Scientist: What surface does this nanobody cover on BolA, a DNA-binding transcriptional regulator from Alphaproteobacteria?

The target is MSTKTQMEELLENAFSPIFMEVRDVSEAHAGHAGARPGEETHFEVDIISATFAGKSRVQSHRLIHEILQPLLRTTVHALALNVKSS

The starting binder is QVQLAESGGGLVQAGGSLRLSCAASGRPVRFYPMGWFRQAPGKERDFVAGINKNGDSTYYADSVKGRFTITRDNYKNTLYLQMDSLKPEDTAVYYCKGRVKDSSTGEFIDVWGQGTLVTVSS

Modelled complex:
């Protein structure tokens, strides 16, 4: 199961989002520190979920990082988030 | 194999209402988020409304807030769009989208319907 799919599954289970897009952007960062050819190391996530309602950007990012810890500790080196509550 | 089929489109006068349906085949299928999109002639496909897997959270494009209502019936595997106070600028082909998990690969994939035409005359 790809890192992208593992990320999608973790986020879906935790937040039941209305919209979610997970993009592997590792090729755009090839040749930079932390990039590894052929590995899924850099991701962008757009996510809309009611669970973020009433939370600051910092609080919402923290929740997502907590859910994604299994991946952030291993393969994912960089994560860019666009988080909305609605 | 999963397929989505839209219905309920047609010609309606401005100020009128239509209800679109999107039926899923391939029971028992569980869609994750689902949504409606639309494409006017010569334009790109635009987001209209989305709903989460449980149906308890919805999101709307600004242009349709207060006029359109998305709902889903997970027992019937059907997505709905109630369109009220229709305007000529709502004229488009409306597409249903659902995200499913492919049972053979475990990957999430997007499934699109073929579309249903809505024409709003002034």
């Amino acid at each position: 199961m790809s890192t992208k799919t593992q990320m999608e599954e973790l986020l879906e289970n935790a937040f039941s989002p209305i919209f979610m897009e997970v993009r592997d952007v590792s090729e755009a960062h090839a040749g930079h520190a932390g990039a590894r050819p052929g590995e899924e190391t850099h991701f962008e996530v757009d996510i809309i979920s009611a669970t973020f309602a009433g939370k600051s950007r910092v609080q919402s990012h923290r929740l997502i990082h907590e859910i994604l810890q299994p991946l952030l500790r291993t393969t994912v080196h960089a994560l860019a988030l666009n988080v909305k509550s609605s | 194999q999963v397929q989505l089929a839209e219905s309920g489109g047609g010609l309606v006068q401005a100020g009128g209402s239509l209800r679109l349906s999107c039926a899923a085949s391939g029971r028992p299928v569980r869609f994750y988020p689902m949504g409606w999109f639309r494409q006017a002639p010569g334009k790109e496909r635009d987001f209209v409304a989305g709903i989460n897997k449980n149906g308890d959270s919805t999101y709307y494009a600004d242009s349709v807030k207060g006029r359109f209502t998305i709902t889903r019936d997970n027992y019937k595997n059907t997505l709905y769009l109630q369109m009220d106070s229709l305007k000529p600028e709502d004229t488009a082909v409306y597409y249903c989208k659902g995200r499913v998990k492919d049972s053979s690969t475990g990957e999430f994939i997007d499934v699109w319907g073929q579309g249903t035409l809505v024409t709003v005359s002034s």

Colleague: It spans a glutamate-bearing helix and the hydrophobic strands beside it. All structures and binding effects here are computed estimates, not measurements. Numbering runs sequentially along each chain, without antibody conventions.

Scientist: The first step changes the binder's proline 33 to tyrosine, in CDR1, where proline rests on the target's Ile18. Is predicted binding weaker or stronger?

Colleague: Stronger, making this the working design. Tyrosine reaches target Ile18, Phe19 and Met20 and hydrogen-bonds to Met20's backbone, probably gripping more of the strand.

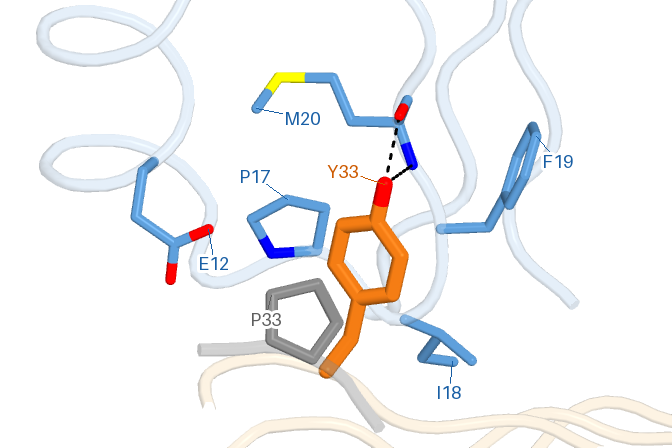
Proline 33 to tyrosine near Ile18, Phe19 and Met20, with the old side chain gray, the new orange and target residues blue. The close-ups each come from a single predicted structure, whose polar contacts are dashed; only those that persist from model to model count as bonds in the text.

Scientist: Next is tyrosine 32 to leucine, where tyrosine lies against target Glu12. Is that predicted to strengthen or weaken binding?

Colleague: To strengthen it, so leucine stays. It touches the same glutamate, and the contacts don't explain the gain.

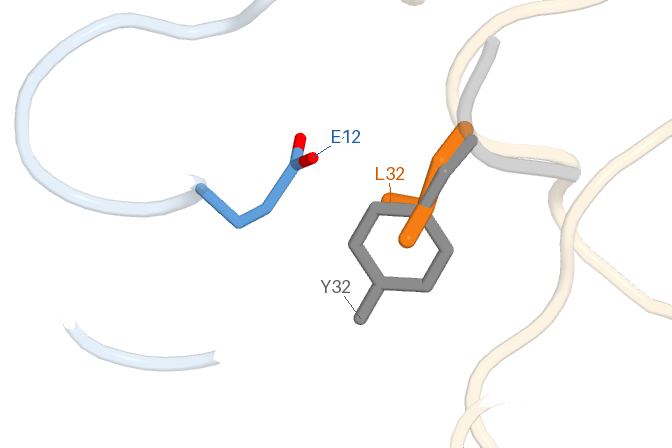
Tyrosine 32 to leucine beside target Glu12.

Scientist: That leucine sits against Glu12. Does leucine 32 to asparagine improve on the working design?

Colleague: No, predicted binding declines sharply, with no reliable placement for the binder. Asparagine may be too small and polar to cover the glutamate's carbon stem. We keep leucine.

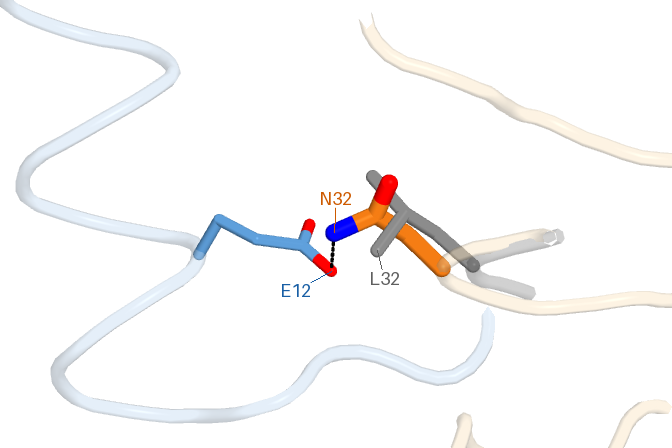
Leucine 32 to asparagine beside target Glu12.

Scientist: In CDR2, take serine 57 to methionine and tyrosine 59 to phenylalanine. Both original residues touch target Ile18 and Ser86, serine hydrogen-bonding to the latter, and tyrosine also meets Ile48. Is binding predicted to be better?

Colleague: No, far worse, with no dependable pose, so both are dropped. Each removes a hydroxyl, but their effects can't be separated.

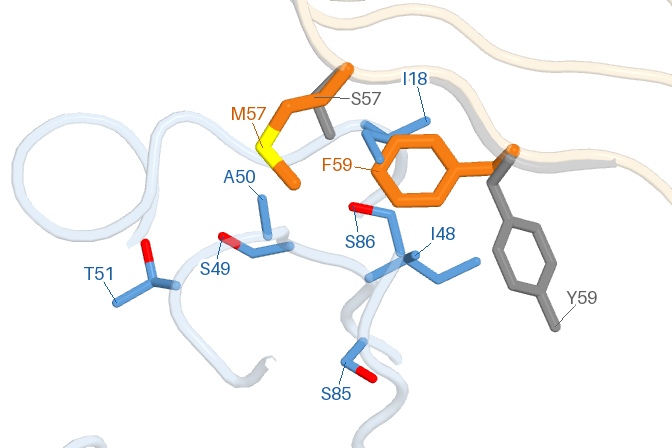
Serine 57 to methionine and tyrosine 59 to phenylalanine, overlaid on the earlier pose near target Ile18, Ile48 and Ser86.

Scientist: Now serine 57 to valine, with phenylalanine 108 to histidine in CDR3. Serine contacts Ile18 and Ser86, while phenylalanine covers target Thr5, Glu8 and Glu9. Weaker or stronger?

Colleague: Much weaker in the prediction, and the pose is uncertain, so neither stays. Valine's branching or histidine's polarity could be responsible.

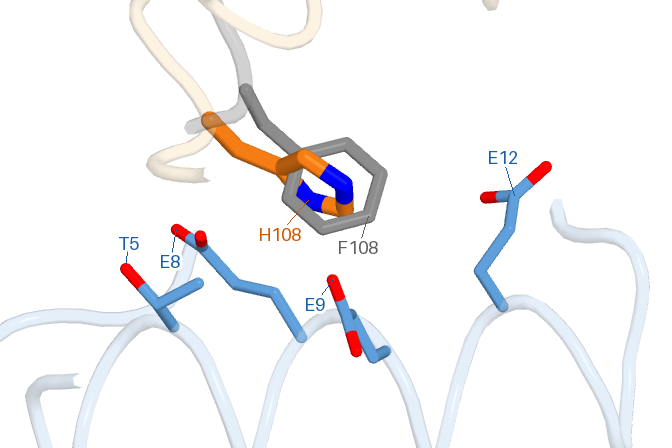
Phenylalanine 108 to histidine near target Thr5, Glu8, Glu9 and Glu12.

Scientist: Would aspartate 110 to serine strengthen or weaken binding? This CDR3 residue has no lasting target contact.

Colleague: It is predicted to strengthen it, and we keep it. Serine makes no lasting contact either, though shedding negative charge may suit an acidic target surface.

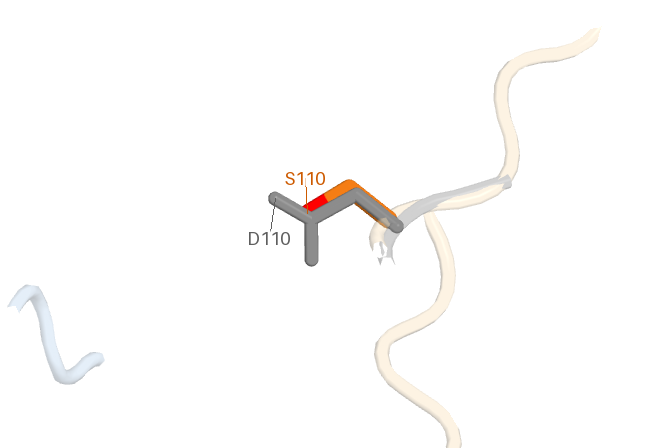
Aspartate 110 to serine, with no target residue close enough to draw.

Scientist: In CDR2, lysine forms a salt bridge with Glu12 and serine touches Ile18. Does lysine 53 to glutamine with serine 57 to phenylalanine improve matters?

Colleague: No, predicted binding falls steeply, and both are discarded. Glutamine loses the bridge, while phenylalanine meets target Ile18, Ser49 and Ala50. The binder shifts, pulling its Leu32 off Glu12 and breaking Tyr33's bond to Met20. Lost charge or added bulk could explain it.

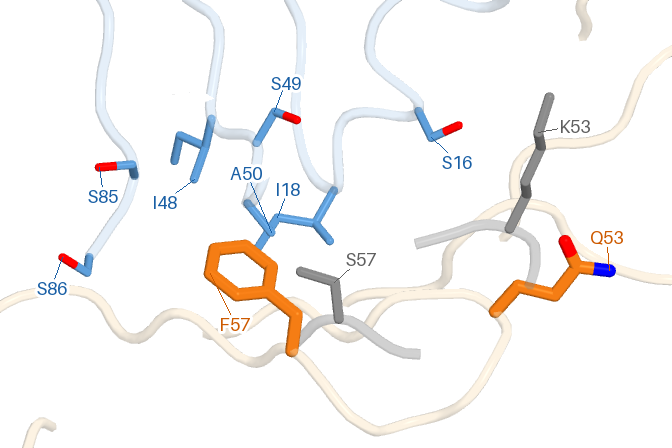
Serine 57 to phenylalanine and lysine 53 to glutamine, with target Ile18, Ser49 and Ala50.

Scientist: Consider isoleucine 51 to threonine in CDR2 and lysine 101 to glutamine in CDR3. Isoleucine grazes Ile18, and lysine pairs with Glu9's charge. Is binding better?

Colleague: No, predicted to be about the same, so the working design stands. Threonine still grazes Ile18, and the binder's Glu107 loses its hydrogen bond to Thr5. Glutamine hydrogen-bonds to Glu9, perhaps substituting for the salt bridge.

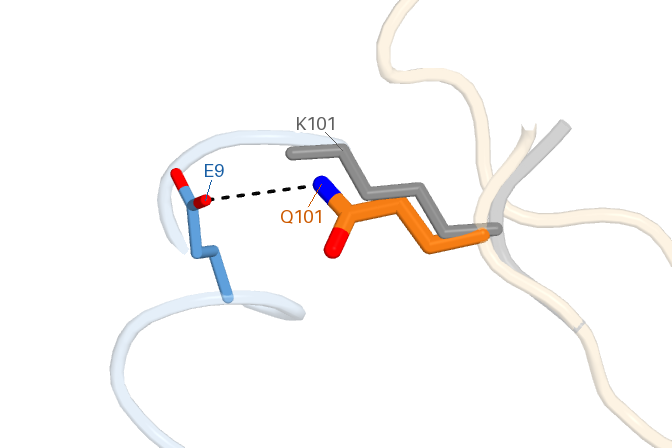
Lysine 101 to glutamine beside target Glu9.

Scientist: In CDR1, take proline 28 to threonine and tyrosine 33 to asparagine. Proline has no steady contact, while tyrosine touches Ile18 and Phe19 and bonds to Met20's backbone. Weaker or stronger?

Colleague: Stronger, by prediction, and both carry forward. Threonine stays clear of the target, while asparagine touches Ile18 and hydrogen-bonds to its backbone. The binder's Tyr59 gains contact with target Ser85, and its Arg99 leaves target Lys4 and Glu8 to pair with Glu12. That rearrangement may help, but neither change earns sole credit.

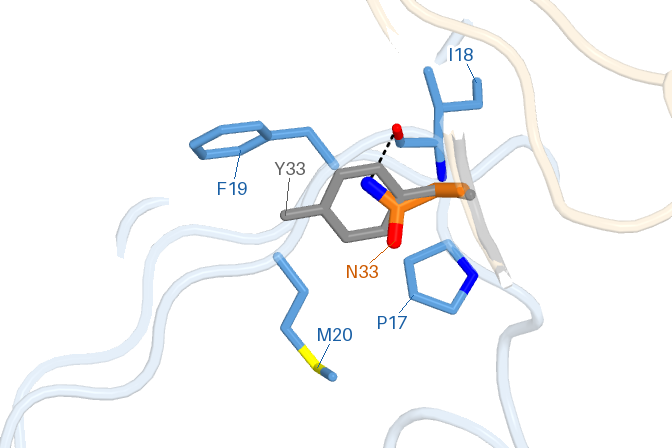
Tyrosine 33 to asparagine near target Ile18, Phe19 and Met20.

Scientist: Does serine 57 to proline, on its own, strengthen or weaken binding? Serine still rests on Ile18.

Colleague: It is predicted to weaken it greatly, leaving no trustworthy pose. Serine stays. Every replacement so far is bulkier and lacks its hydroxyl, suggesting a need for something small and polar, though proline also constrains the backbone.

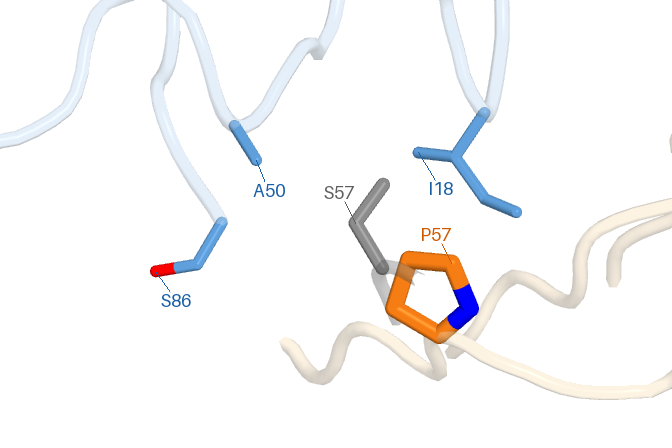
Serine 57 to proline near target Ile18, Ala50 and Ser86.

Scientist: Also in CDR2, take glycine 50 to leucine and asparagine 52 to glycine. Glycine brushes Ile18, while asparagine touches it and hydrogen-bonds to target Ser16. Any improvement?

Colleague: No, predicted binding declines, so we keep neither. Leucine reaches Phe19, but the new glycine only skims Ile18 and loses the Ser16 bond. The binder's Ser57 also leaves Ile18, so a looser hold there may contribute.

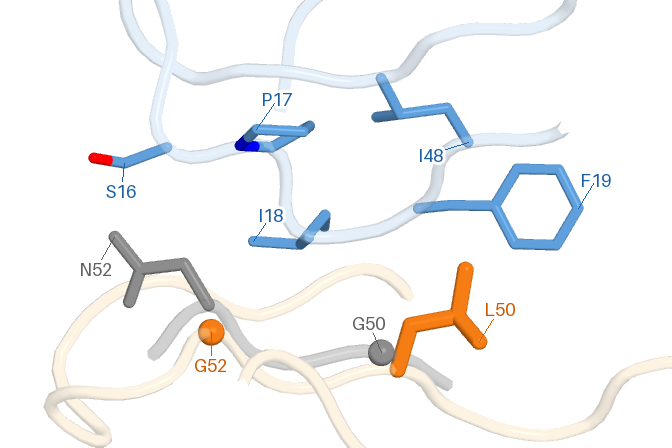
Glycine 50 to leucine and asparagine 52 to glycine near target Ser16, Ile18 and Phe19.

Scientist: Is binding better with arginine 99 to proline? This CDR3 arginine forms a salt bridge with Glu12.

Colleague: No, it is predicted to be far worse, with no convincing placement. Arginine stays. Proline removes the bridge and may distort the loop's base.

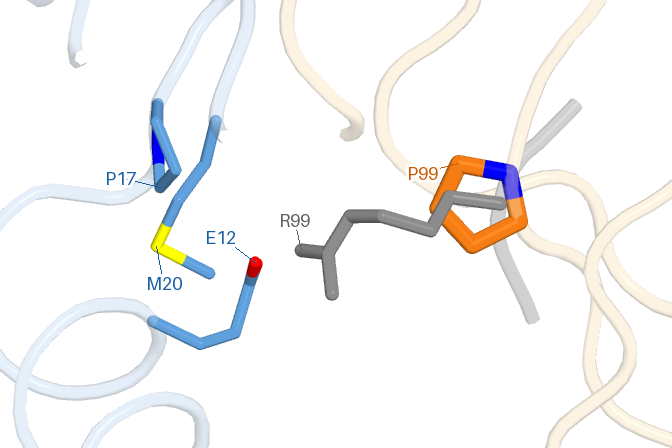
Arginine 99 to proline, overlaid on the earlier pose near target Glu12, Pro17 and Met20.

Scientist: Next come valine 100 to phenylalanine and lysine 101 to arginine. Valine has no persistent target contact, and lysine pairs with Glu9. Weaker or stronger?

Colleague: Predicted stronger, so both join the working design. Phenylalanine stays off the target, and arginine keeps the salt bridge. Its broader charged group might pair better, or phenylalanine might steady the loop, but the contacts can't say.

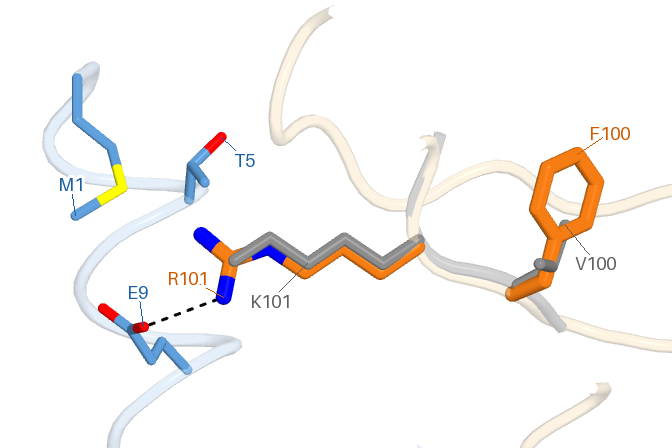
Valine 100 to phenylalanine and lysine 101 to arginine near target Thr5 and Glu9.

Scientist: Does phenylalanine 108 to tyrosine strengthen or weaken binding? The ring lies across Thr5, Glu8 and Glu9.

Colleague: Neither, as predicted binding holds level, and phenylalanine stays. Tyrosine covers the same residues, its hydroxyl apparently adding little.

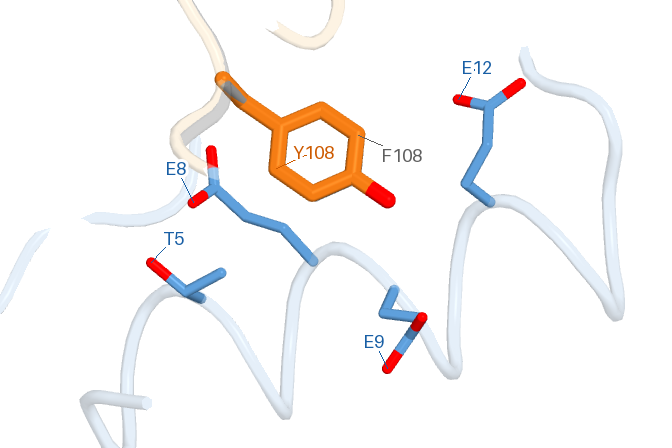
Phenylalanine 108 to tyrosine near target Thr5, Glu8 and Glu9.

Scientist: Does arginine 99 to phenylalanine improve on the working design, where arginine pairs with Glu12?

Colleague: No, predicted binding is on a par, so arginine remains. Phenylalanine settles against Met20 and the binder's Phe47 meets Ile48, while its Asn33 loses the backbone bond to Ile18. Hydrophobic contact seems to offset the lost bridge, so proline's trouble probably goes beyond charge.

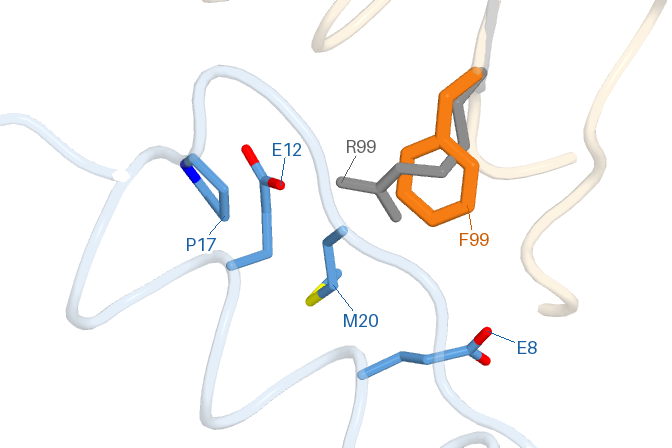
Arginine 99 to phenylalanine near target Glu12 and Met20.

Scientist: Is binding better with phenylalanine 108 to tryptophan, replacing the ring on Thr5, Glu8 and Glu9?

Colleague: No, far worse in the prediction, and it is dropped. Tryptophan keeps those contacts, adds Glu12 and hydrogen-bonds to Thr5's backbone. The contacts don't explain the loss, though the larger ring may fit awkwardly.

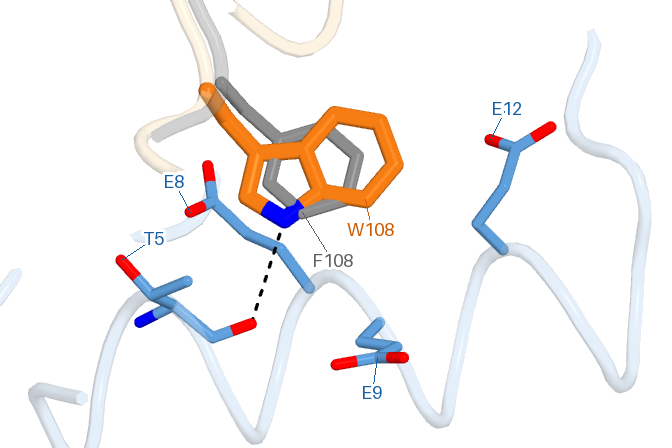
Phenylalanine 108 to tryptophan near target Thr5, Glu8, Glu9 and Glu12.

Scientist: Which design comes out best?

Colleague: The one carrying Thr28, Leu32, Asn33, Phe100, Arg101 and Ser110. It is predicted to bind far better than the start, with a confidently modelled interface.

Its sequence is QVQLAESGGGLVQAGGSLRLSCAASGRTVRFLNMGWFRQAPGKERDFVAGINKNGDSTYYADSVKGRFTITRDNYKNTLYLQMDSLKPEDTAVYYCKGRFRDSSTGEFISVWGQGTLVTVSS

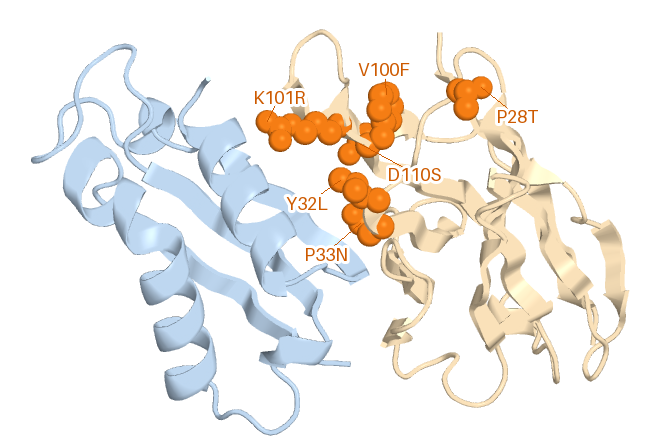
The final complex, with the target pale blue, the binder pale orange and side chains differing from the start as orange spheres.

Scientist: So what does this target want from a binder?

Colleague: On the helix, the predictions favor positive Lys53 and Arg99 facing target Glu12, and Arg101 facing Glu9, though phenylalanine at 99 does about as well. They favor leucine at 32 against Glu12, and phenylalanine or tyrosine at 108 across Thr5, Glu8 and Glu9, with the binder's Glu107 bonding to Thr5.

On the strands, they favor surrounding target Ile18 with the binder's Asn33, Asn52, small Ser57 and aromatic Tyr59, while framework Phe37 meets target Phe19. Both favorable replacements at 33 hydrogen-bond to the target's backbone. Away from the interface, serine is preferred to aspartate at 110.

They disfavor asparagine at 32, proline at 57 or 99, and tryptophan at 108. Larger hydrophobic residues at 57 also look risky, although that evidence comes from paired changes.